Variants of a minibinder against an archaeal DUF192 domain-containing protein

The target was a DUF192 domain-containing protein from Archaea, with this sequence: MRVIHRSAAIDPEDDEPSAPRERVLATQVDVADSFGSQARGLMFRRSVPEEYALMFRFEEADSRSLHMLFVPFAIDAVWLVDGEVTKVKRLRPWIGLGWGTADTVIELPAGAAEDVEPGDSVEIVE

The starting minibinder had this sequence: PPPELLEAAREIIAARVFRAGPLPPEGASDGDPDNEEFQRAYWRRILRALREARREIEELLNQ

Computed backbone of the complex, before any changes:
Amino acid sequence: MRVIHRSAAIDPEDDEPSAPRERVLATQVDVADSFGSQARGLMFRRSVPEEYALMFRFEEADSRSLHMLFVPFAIDAVWLVDGEVTKVKRLRPWIGLGWGTADTVIELPAGAAEDVEPGDSVEIVE
Amino acid sequence: PPPELLEAAREIIAARVFRAGPLPPEGASDGDPDNEEFQRAYWRRILRALREARREIEELLNQ
């Protein structure tokens, strides 16, 4: 299972349109699909691997909030509706807070979503 | 502490904190979590959730 980012942006400094950029963001994907796993999230872990992602899936898009209490490392959080990025935010250790509209939220190691922007595509592939 | 007791405590904490989760202040249209009033309200709710988690853990220890 892999997390794939596809940028829709065209480099404005390029006289020729470039193809959308595609990047693998993670290759070690866990799914939080129960109340317990969603409540726990990344709490009480000391770290996560560089190619790691935790994916939260919901039945409907809604406002989805994240906190970093008991998470002692920074993360990059990505909010998605139907695979389209609605928000990306770096969350600080312990005190980070964020929310966005999403039917899917992906939590990645800090730096992994550096080039991800609202409007881009993020897809989970087997 | 025994590993199963530690895990039970962590589950209690996670569930209480999850239900207390951050909510934007009423009237905030863009939901800025860095707003000082929002931060204060959030931390008060978290402190309440942690006190409740402590009570539940204490009951577990008395069994």

All structures and binding effects described here were computed, not measured.

The first variant, Asp30→Glu/Asp34→Pro, ranked about level with the starting design. Both swaps lay in the binder's loop. Asp30 had grazed the target's Trp99, whereas Glu30 found no stable partner. Pro34 settled against that tryptophan, where Asp34 had made no lasting contact. Elsewhere, binder Pro22 and Phe38 lost their packing against target Ser65 and Leu97, respectively, which may have offset the gain. The starting design remained the incumbent, or best design so far.

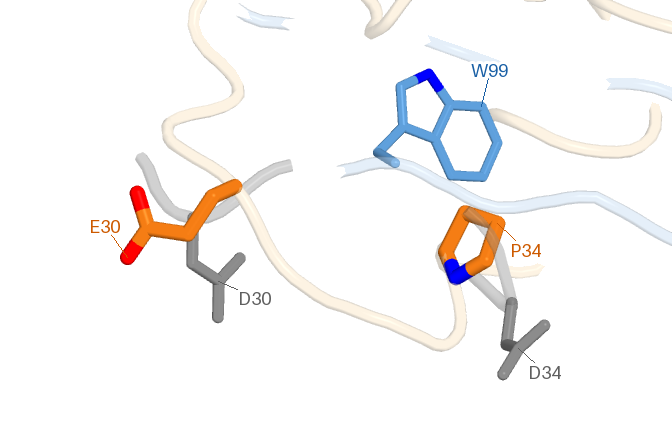
Asp30→Glu/Asp34→Pro near target Trp99, with the old binder laid onto the new pose, old side chains in gray, new ones in orange and the target in blue. Dashes in these pictures mark polar contacts in a single prediction; the text follows the consensus of the predictions, so the two can differ.

Ala14→Leu/Phe18→Gln ranked far lower than the incumbent. Ala14, in the binder's first helix, had rested against target Ala39 and Met43, while Phe18, in the loop, lay against target Phe35, Gln38 and Ala39. The variant could not be placed reliably on the target. Leucine may have been too large for the site, and polar glutamine a poor substitute for an aromatic ring, but the two effects could not be separated.

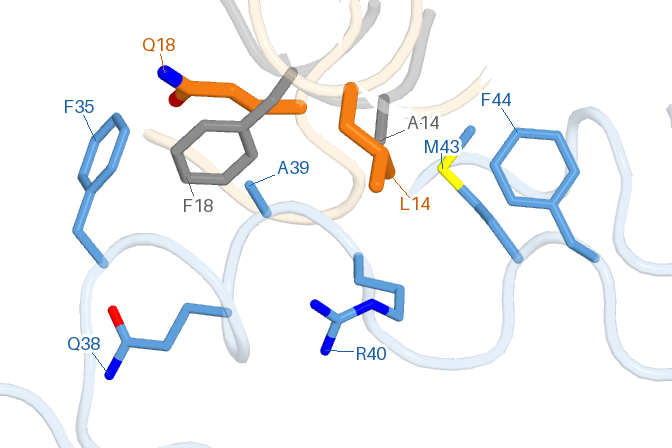
Ala14→Leu/Phe18→Gln with target Phe35, Gln38, Ala39, Arg40, Met43 and Phe44.

Ala14→Phe/Ala15→Phe was far inferior by the score. These first-helix alanines had sat close to the target, Ala14 against its Ala39 and Met43, and Ala15 against its Phe35. No dependable bound arrangement emerged with phenylalanines in their place. Where a methyl group already reaches the opposing surface, a large ring may push the whole helix away.

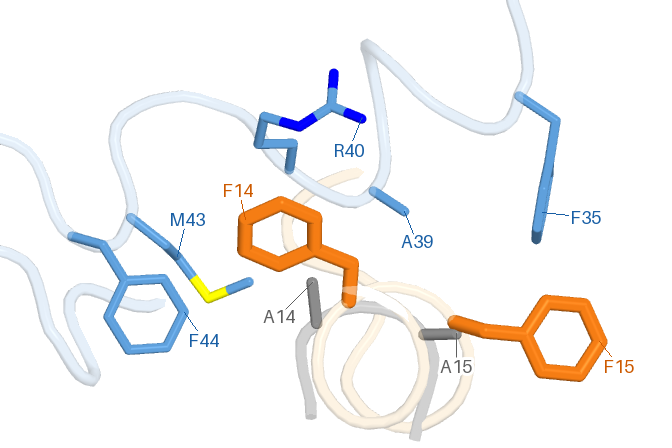
Ala14→Phe/Ala15→Phe with target Phe35, Ala39, Arg40, Met43 and Phe44.

Ala14→Lys/Trp43→Leu was expected to hurt binding greatly, and the binder's position on the target became uncertain. Lysine put a long, positively charged chain where alanine had met target Ala39 and Met43, near the target's positive Arg40. In the binder's second helix, leucine replaced the broad ring that had covered target Leu69 and Ile95. Either swap could have been responsible.

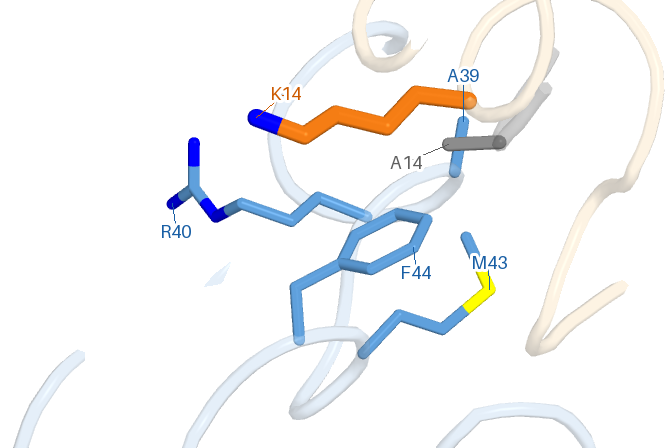
Ala14→Lys with target Ala39, Arg40, Met43 and Phe44.

Arg10→Phe/Asp32→Phe ranked lower than the incumbent. In the first helix, Phe10 kept the arginine's contacts with target Arg40 and Phe44 while removing a close pairing of positive charges. In the loop, Phe32 lay against target Trp99, which Asp32 had only brushed. However, the binder shifted. Its Arg19 gained contacts with target Ala39, Met43 and His67, but its Ala15 left target Phe35, its Val17 left target Leu69, and its Pro22 lost a backbone hydrogen bond to target Ser65. The rearrangement may have cost more than the local changes offered.

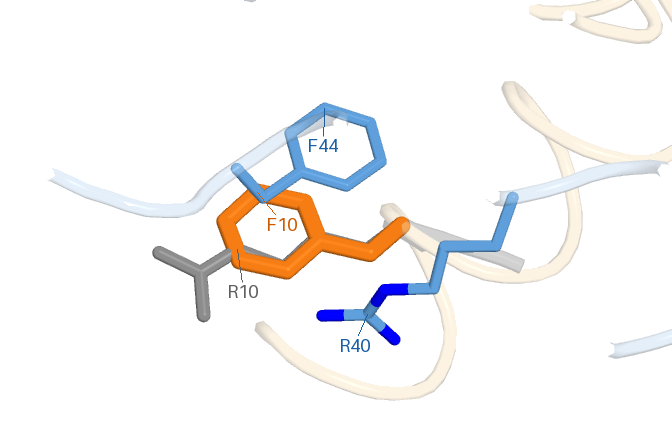
Arg10→Phe beside target Arg40 and Phe44.

With Arg10→Trp/Ile13→Phe, the design ranked far lower. Both positions lay on the first helix, where Arg10 had leaned on target Arg40 and Phe44, and Ile13 on target Phe44 and Phe70. The modelled complex was too uncertain for new contacts to be read. Two bulky rings a helical turn apart may have crowded this surface, despite its aromatic character.

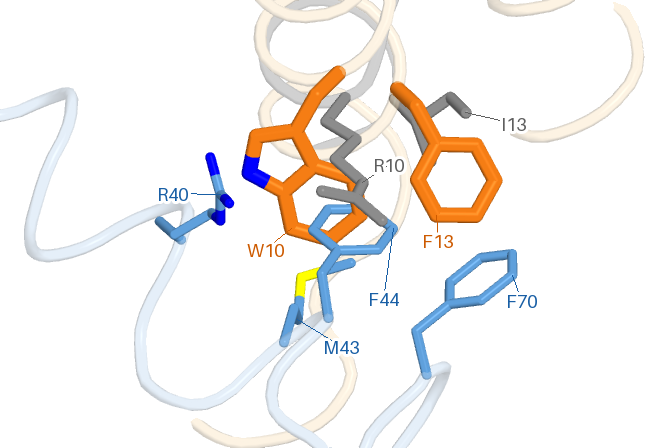
Arg10→Trp/Ile13→Phe laid onto the earlier design's pose, with target Arg40, Met43, Phe44 and Phe70.

Gly31→Asp/Phe38→Asp left the ranking essentially unchanged. Loop position 31 exchanged a marginal contact with target Trp99 for one with target Lys87. In the second helix, Asp38 still met target Trp99 but lacked the phenylalanine's contact with target Leu97. Binder Asp34 gained a salt bridge to target Lys89, and binder Gln39 and Leu50 reached target Leu97 and Leu69, respectively, while binder Val17 and Pro22 lost packing. These changes appeared to balance, and the swaps were not kept.

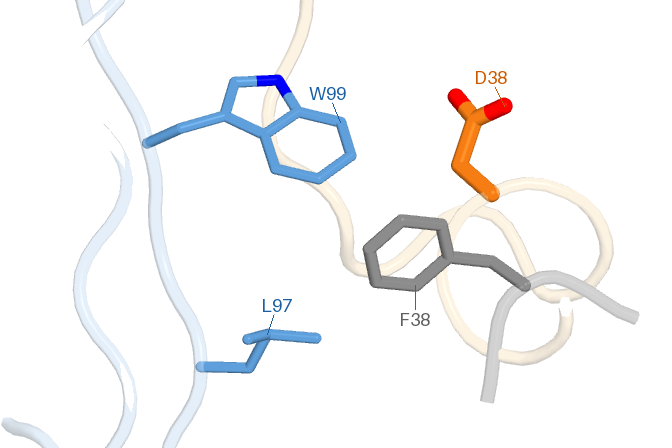
Phe38→Asp with target Leu97 and Trp99.

Phe18→Tyr/Pro24→Phe was expected neither to help nor to hurt. Both loop positions kept their partners, Tyr18 against target Phe35, Gln38 and Ala39, and Phe24 against target Trp99. A backbone hydrogen bond to target Ser65 passed from binder Pro22 to Leu23, and Pro22 also lost contact with target His67. The result suggested that position 18 could accept a similar aromatic ring. The starting design stayed in place.

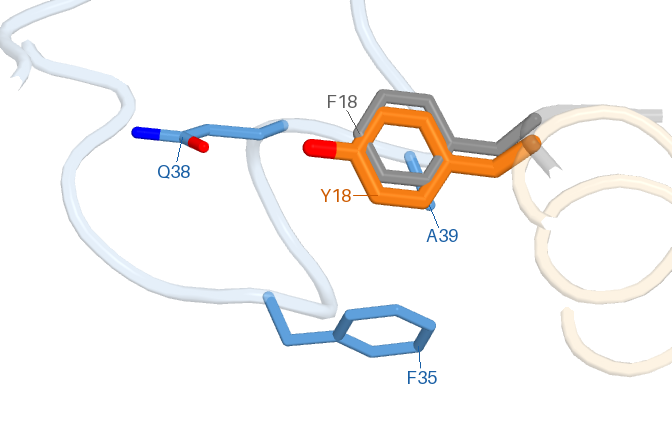
Phe18→Tyr with target Phe35, Gln38 and Ala39.

Glu11→Asp/Phe38→Tyr was superior by the score and became the incumbent. On the first helix, Glu11 had scarcely reached target Arg40, but Asp11 formed a salt bridge with it, perhaps because the shorter chain placed its carboxylate better. Tyr38 lay against target Trp99 without the phenylalanine's contact to target Leu97. Binder Pro22 and Ile46 gained packing against target Leu66 and Leu69, respectively, while binder Trp43 left target Ile95. The salt bridge was a plausible contributor, although neither swap was tested alone.

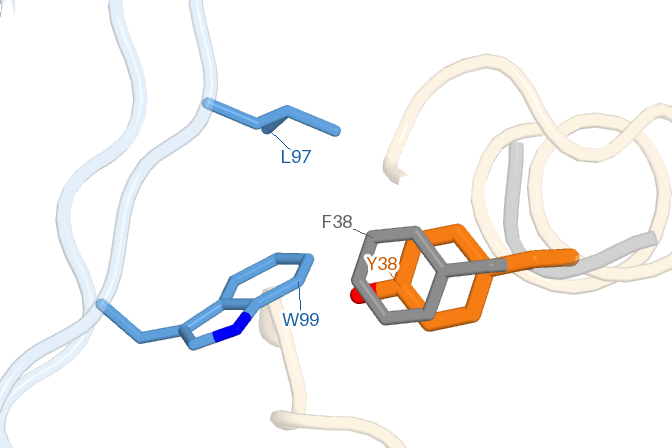
Phe38→Tyr with target Leu97 and Trp99.

Arg10→Leu/Pro33→Asp ranked higher than the new incumbent, and both swaps were carried forward. Leu10 kept the packing against target Arg40 and Phe44 without bringing a positive charge. In the loop, Pro33 had simply rested on target Trp99. Asp33 formed salt bridges with target Lys87 and Lys89, made hydrogen bonds with target Lys89 and the Trp99 backbone, and fitted against target Gly98 and Trp99. Binder Gly21 and Pro22 also gained hydrogen bonds to target Ser65, though some packing was lost elsewhere. Both swaps probably suited the target's positive patches, one by removing repulsion and the other by adding attraction.

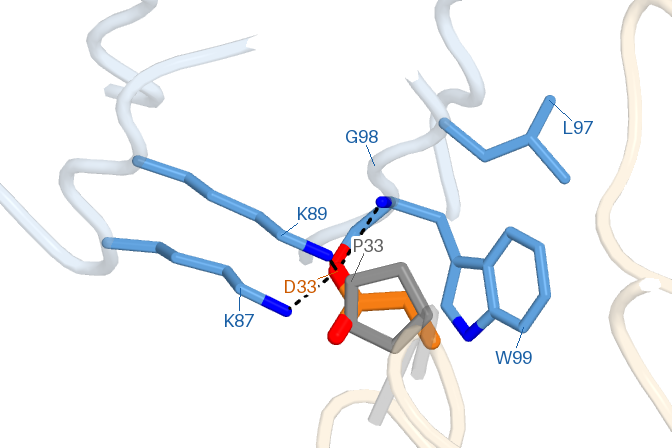
Pro33→Asp with target Lys87, Lys89, Leu97, Gly98 and Trp99, with the old binder laid onto the new pose.

Ala15→Thr/Leu23→Lys was expected to help, and this variant became the incumbent. The swapped residues' own contacts did little to explain why. Thr15 met target Phe35 as alanine had, and Lys23 in the loop only skimmed target Asp62, Ser63 and Ser65, much as leucine had skimmed the two serines. The benefit may have been indirect. Binder Val17 gained packing against target Met43 and a backbone hydrogen bond to target His67, and binder Arg19 paired its backbone with that of target Ala39. Binder Glu7 and Gly21 lost hydrogen bonding in exchange.

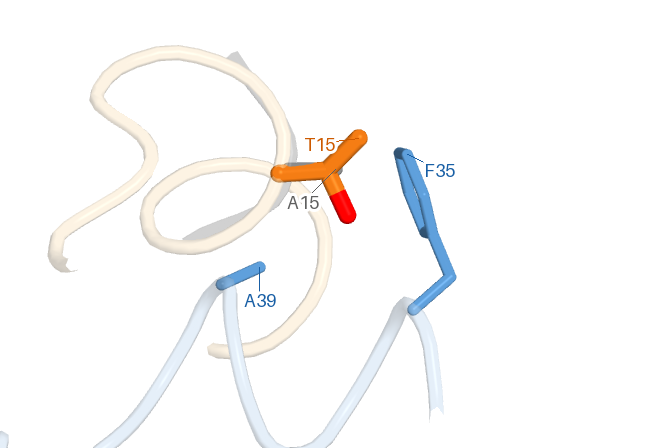
Ala15→Thr with target Phe35 and Ala39.

Asp30→Leu/Leu50→Ala proved far inferior by the score. By this stage, the binder's Asp30 was hydrogen-bonded to target Ser63 and Thr101. Leu30 retained a backbone hydrogen bond to target Lys87 and contact with target Gly100, but its hydrocarbon side chain could not replace those polar links. In the second helix, shortening Leu50 to alanine removed its packing against target Leu69 and Phe70, and binder Trp43 also left target Leu97. Both the polar and the hydrophobic losses may have mattered.

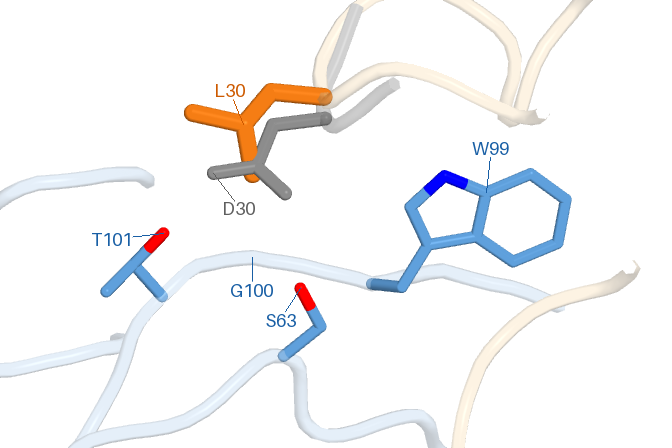
Asp30→Leu with target Ser63, Trp99, Gly100 and Thr101.

Ala14→Pro/Thr15→Ala ranked on a par with the incumbent and was not adopted. Pro14 kept the alanine's contacts with target Ala39 and Arg40 and added target Met43 and Phe44, while Ala15 only grazed the target's Phe35, on which threonine had rested. Among other shifts, binder Glu7 lost its salt bridge to target Arg40, and binder Val17 lost packing against target Met43 and His67. Proline's compactness may explain why it was tolerated, unlike the larger residues tried there in earlier pairs.

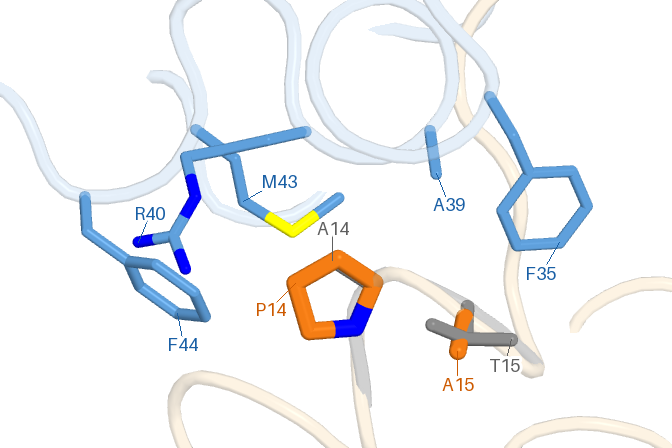
Ala14→Pro/Thr15→Ala with target Phe35, Ala39, Arg40, Met43 and Phe44.

Arg19→Ser/Asp30→Glu was expected to hurt severely. In the incumbent's loop, Arg19 formed a salt bridge with target Glu107, hydrogen-bonded to the backbones of target Ala39 and His67, and lay along target Arg40, Met43, His67 and Val71. Ser19 held none of these contacts, and nearby binder Val17 and Ala20 lost backbone hydrogen bonds too. Glu30 still bonded to the target's Thr101 backbone but lost the aspartate's bonds to the Ser63 and Thr101 side chains. Glutamate had been tolerated in the first variant, when position 30 had little contact to lose.

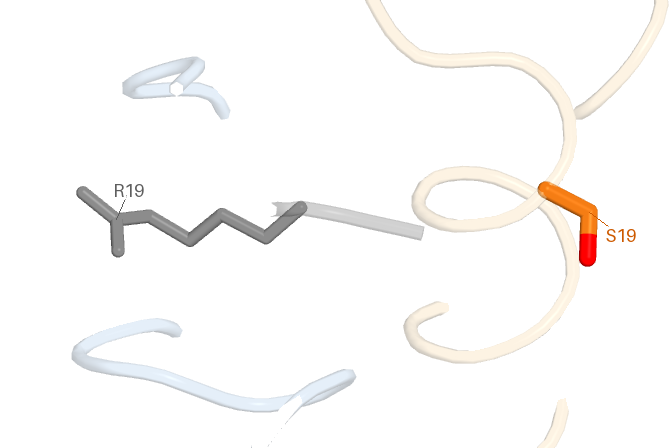
Arg19→Ser, with the old binder laid onto the new pose and no target residue near enough to be drawn.

Leu10→Tyr/Arg19→Tyr ranked far below the incumbent. Tyr10 kept the leucine's contact with target Phe44 and added target Arg40. Tyr19 lay against target Phe35 alone, giving up the arginine's salt bridge and hydrogen bonds, and binder Val17 and Ala20 again lost their bonds to target His67 and Gln38, respectively. This recurring pattern suggested that Arg19 anchored the surrounding loop, although an aromatic residue at position 10 may also have contributed.

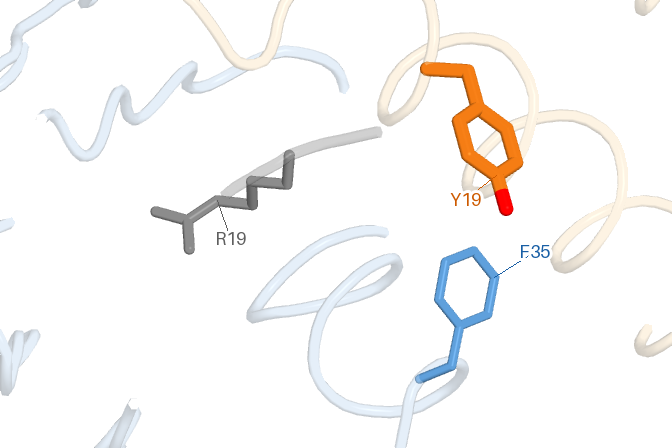
Arg19→Tyr with target Phe35, with the old binder laid onto the new pose.

Pro25→Asp/Asp30→Ile was much inferior by the score. Binder Pro25 had rested on target Trp99, and Asp30 had engaged target Ser63, Lys87, Gly100 and Thr101. Neither replacement maintained contact with the target. Binder Gly21 gained a hydrogen bond to target Ser65, but binder Arg19, Ala20 and Pro22 lost backbone pairing with target His67, Gln38 and Ser65, respectively, suggesting that the disturbance spread along the loop.

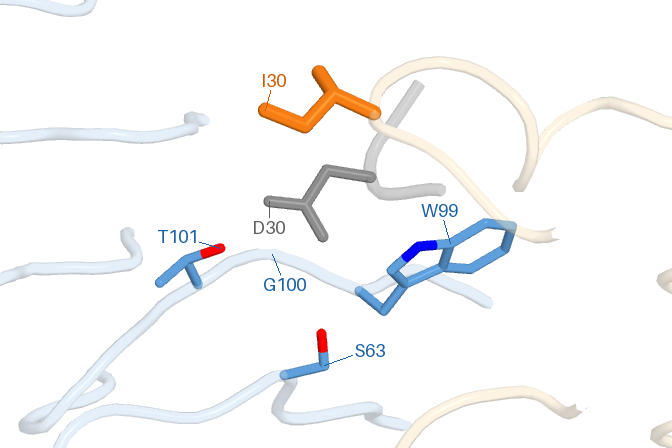
Asp30→Ile with target Ser63, Trp99, Gly100 and Thr101.

The best design overall carried Arg10→Leu/Glu11→Asp/Ala15→Thr/Leu23→Lys/Pro33→Asp/Phe38→Tyr. It ranked far higher than the start, and its interface was predicted with confidence. Its sequence was: PPPELLEAALDIIATRVFRAGPKPPEGASDGDDDNEEYQRAYWRRILRALREARREIEELLNQ

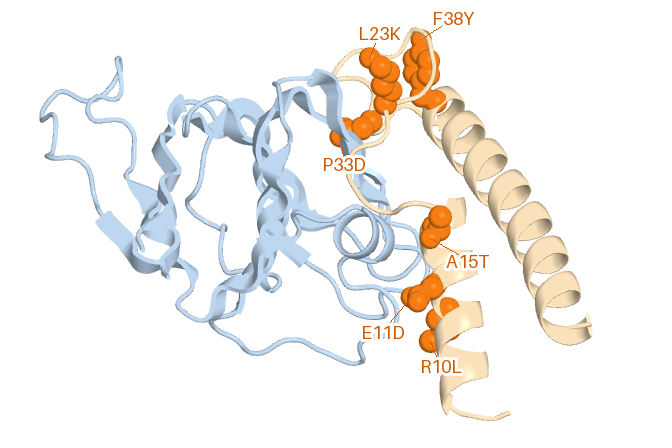
The whole final complex, with the target in pale blue, the binder in pale orange and the side chains that differ from the start as orange spheres.

The predictions favored a binder that met the target's basic residues with acids: Glu7 and Asp11 facing target Arg40, Asp33 facing target Lys87 and Lys89, and Asp34 also facing Lys89. In the loop, they favored Arg19 reaching target Glu107, Asp30 hydrogen-bonding to target Ser63 and Thr101, and backbone pairing with target Gln38, Ala39, Ser65 and His67. Nonpolar and aromatic side chains carried much of the rest. Binder Leu10 and Ile13 covered target Phe44, a ring at binder position 18 met target Phe35, and binder Pro24, Pro25 and Tyr38 met target Trp99. On the second helix, Tyr42, Trp43 and Leu50 covered the target surface around Leu97 and Leu69.

The predictions disfavored large side chains at binder position 14, aromatic rings at position 10, replacement of Arg19, and replacement of Asp30 once its hydrogen bonds had formed. Because every variant carried two swaps, each of these preferences remained an inference from paired changes and modelled contacts.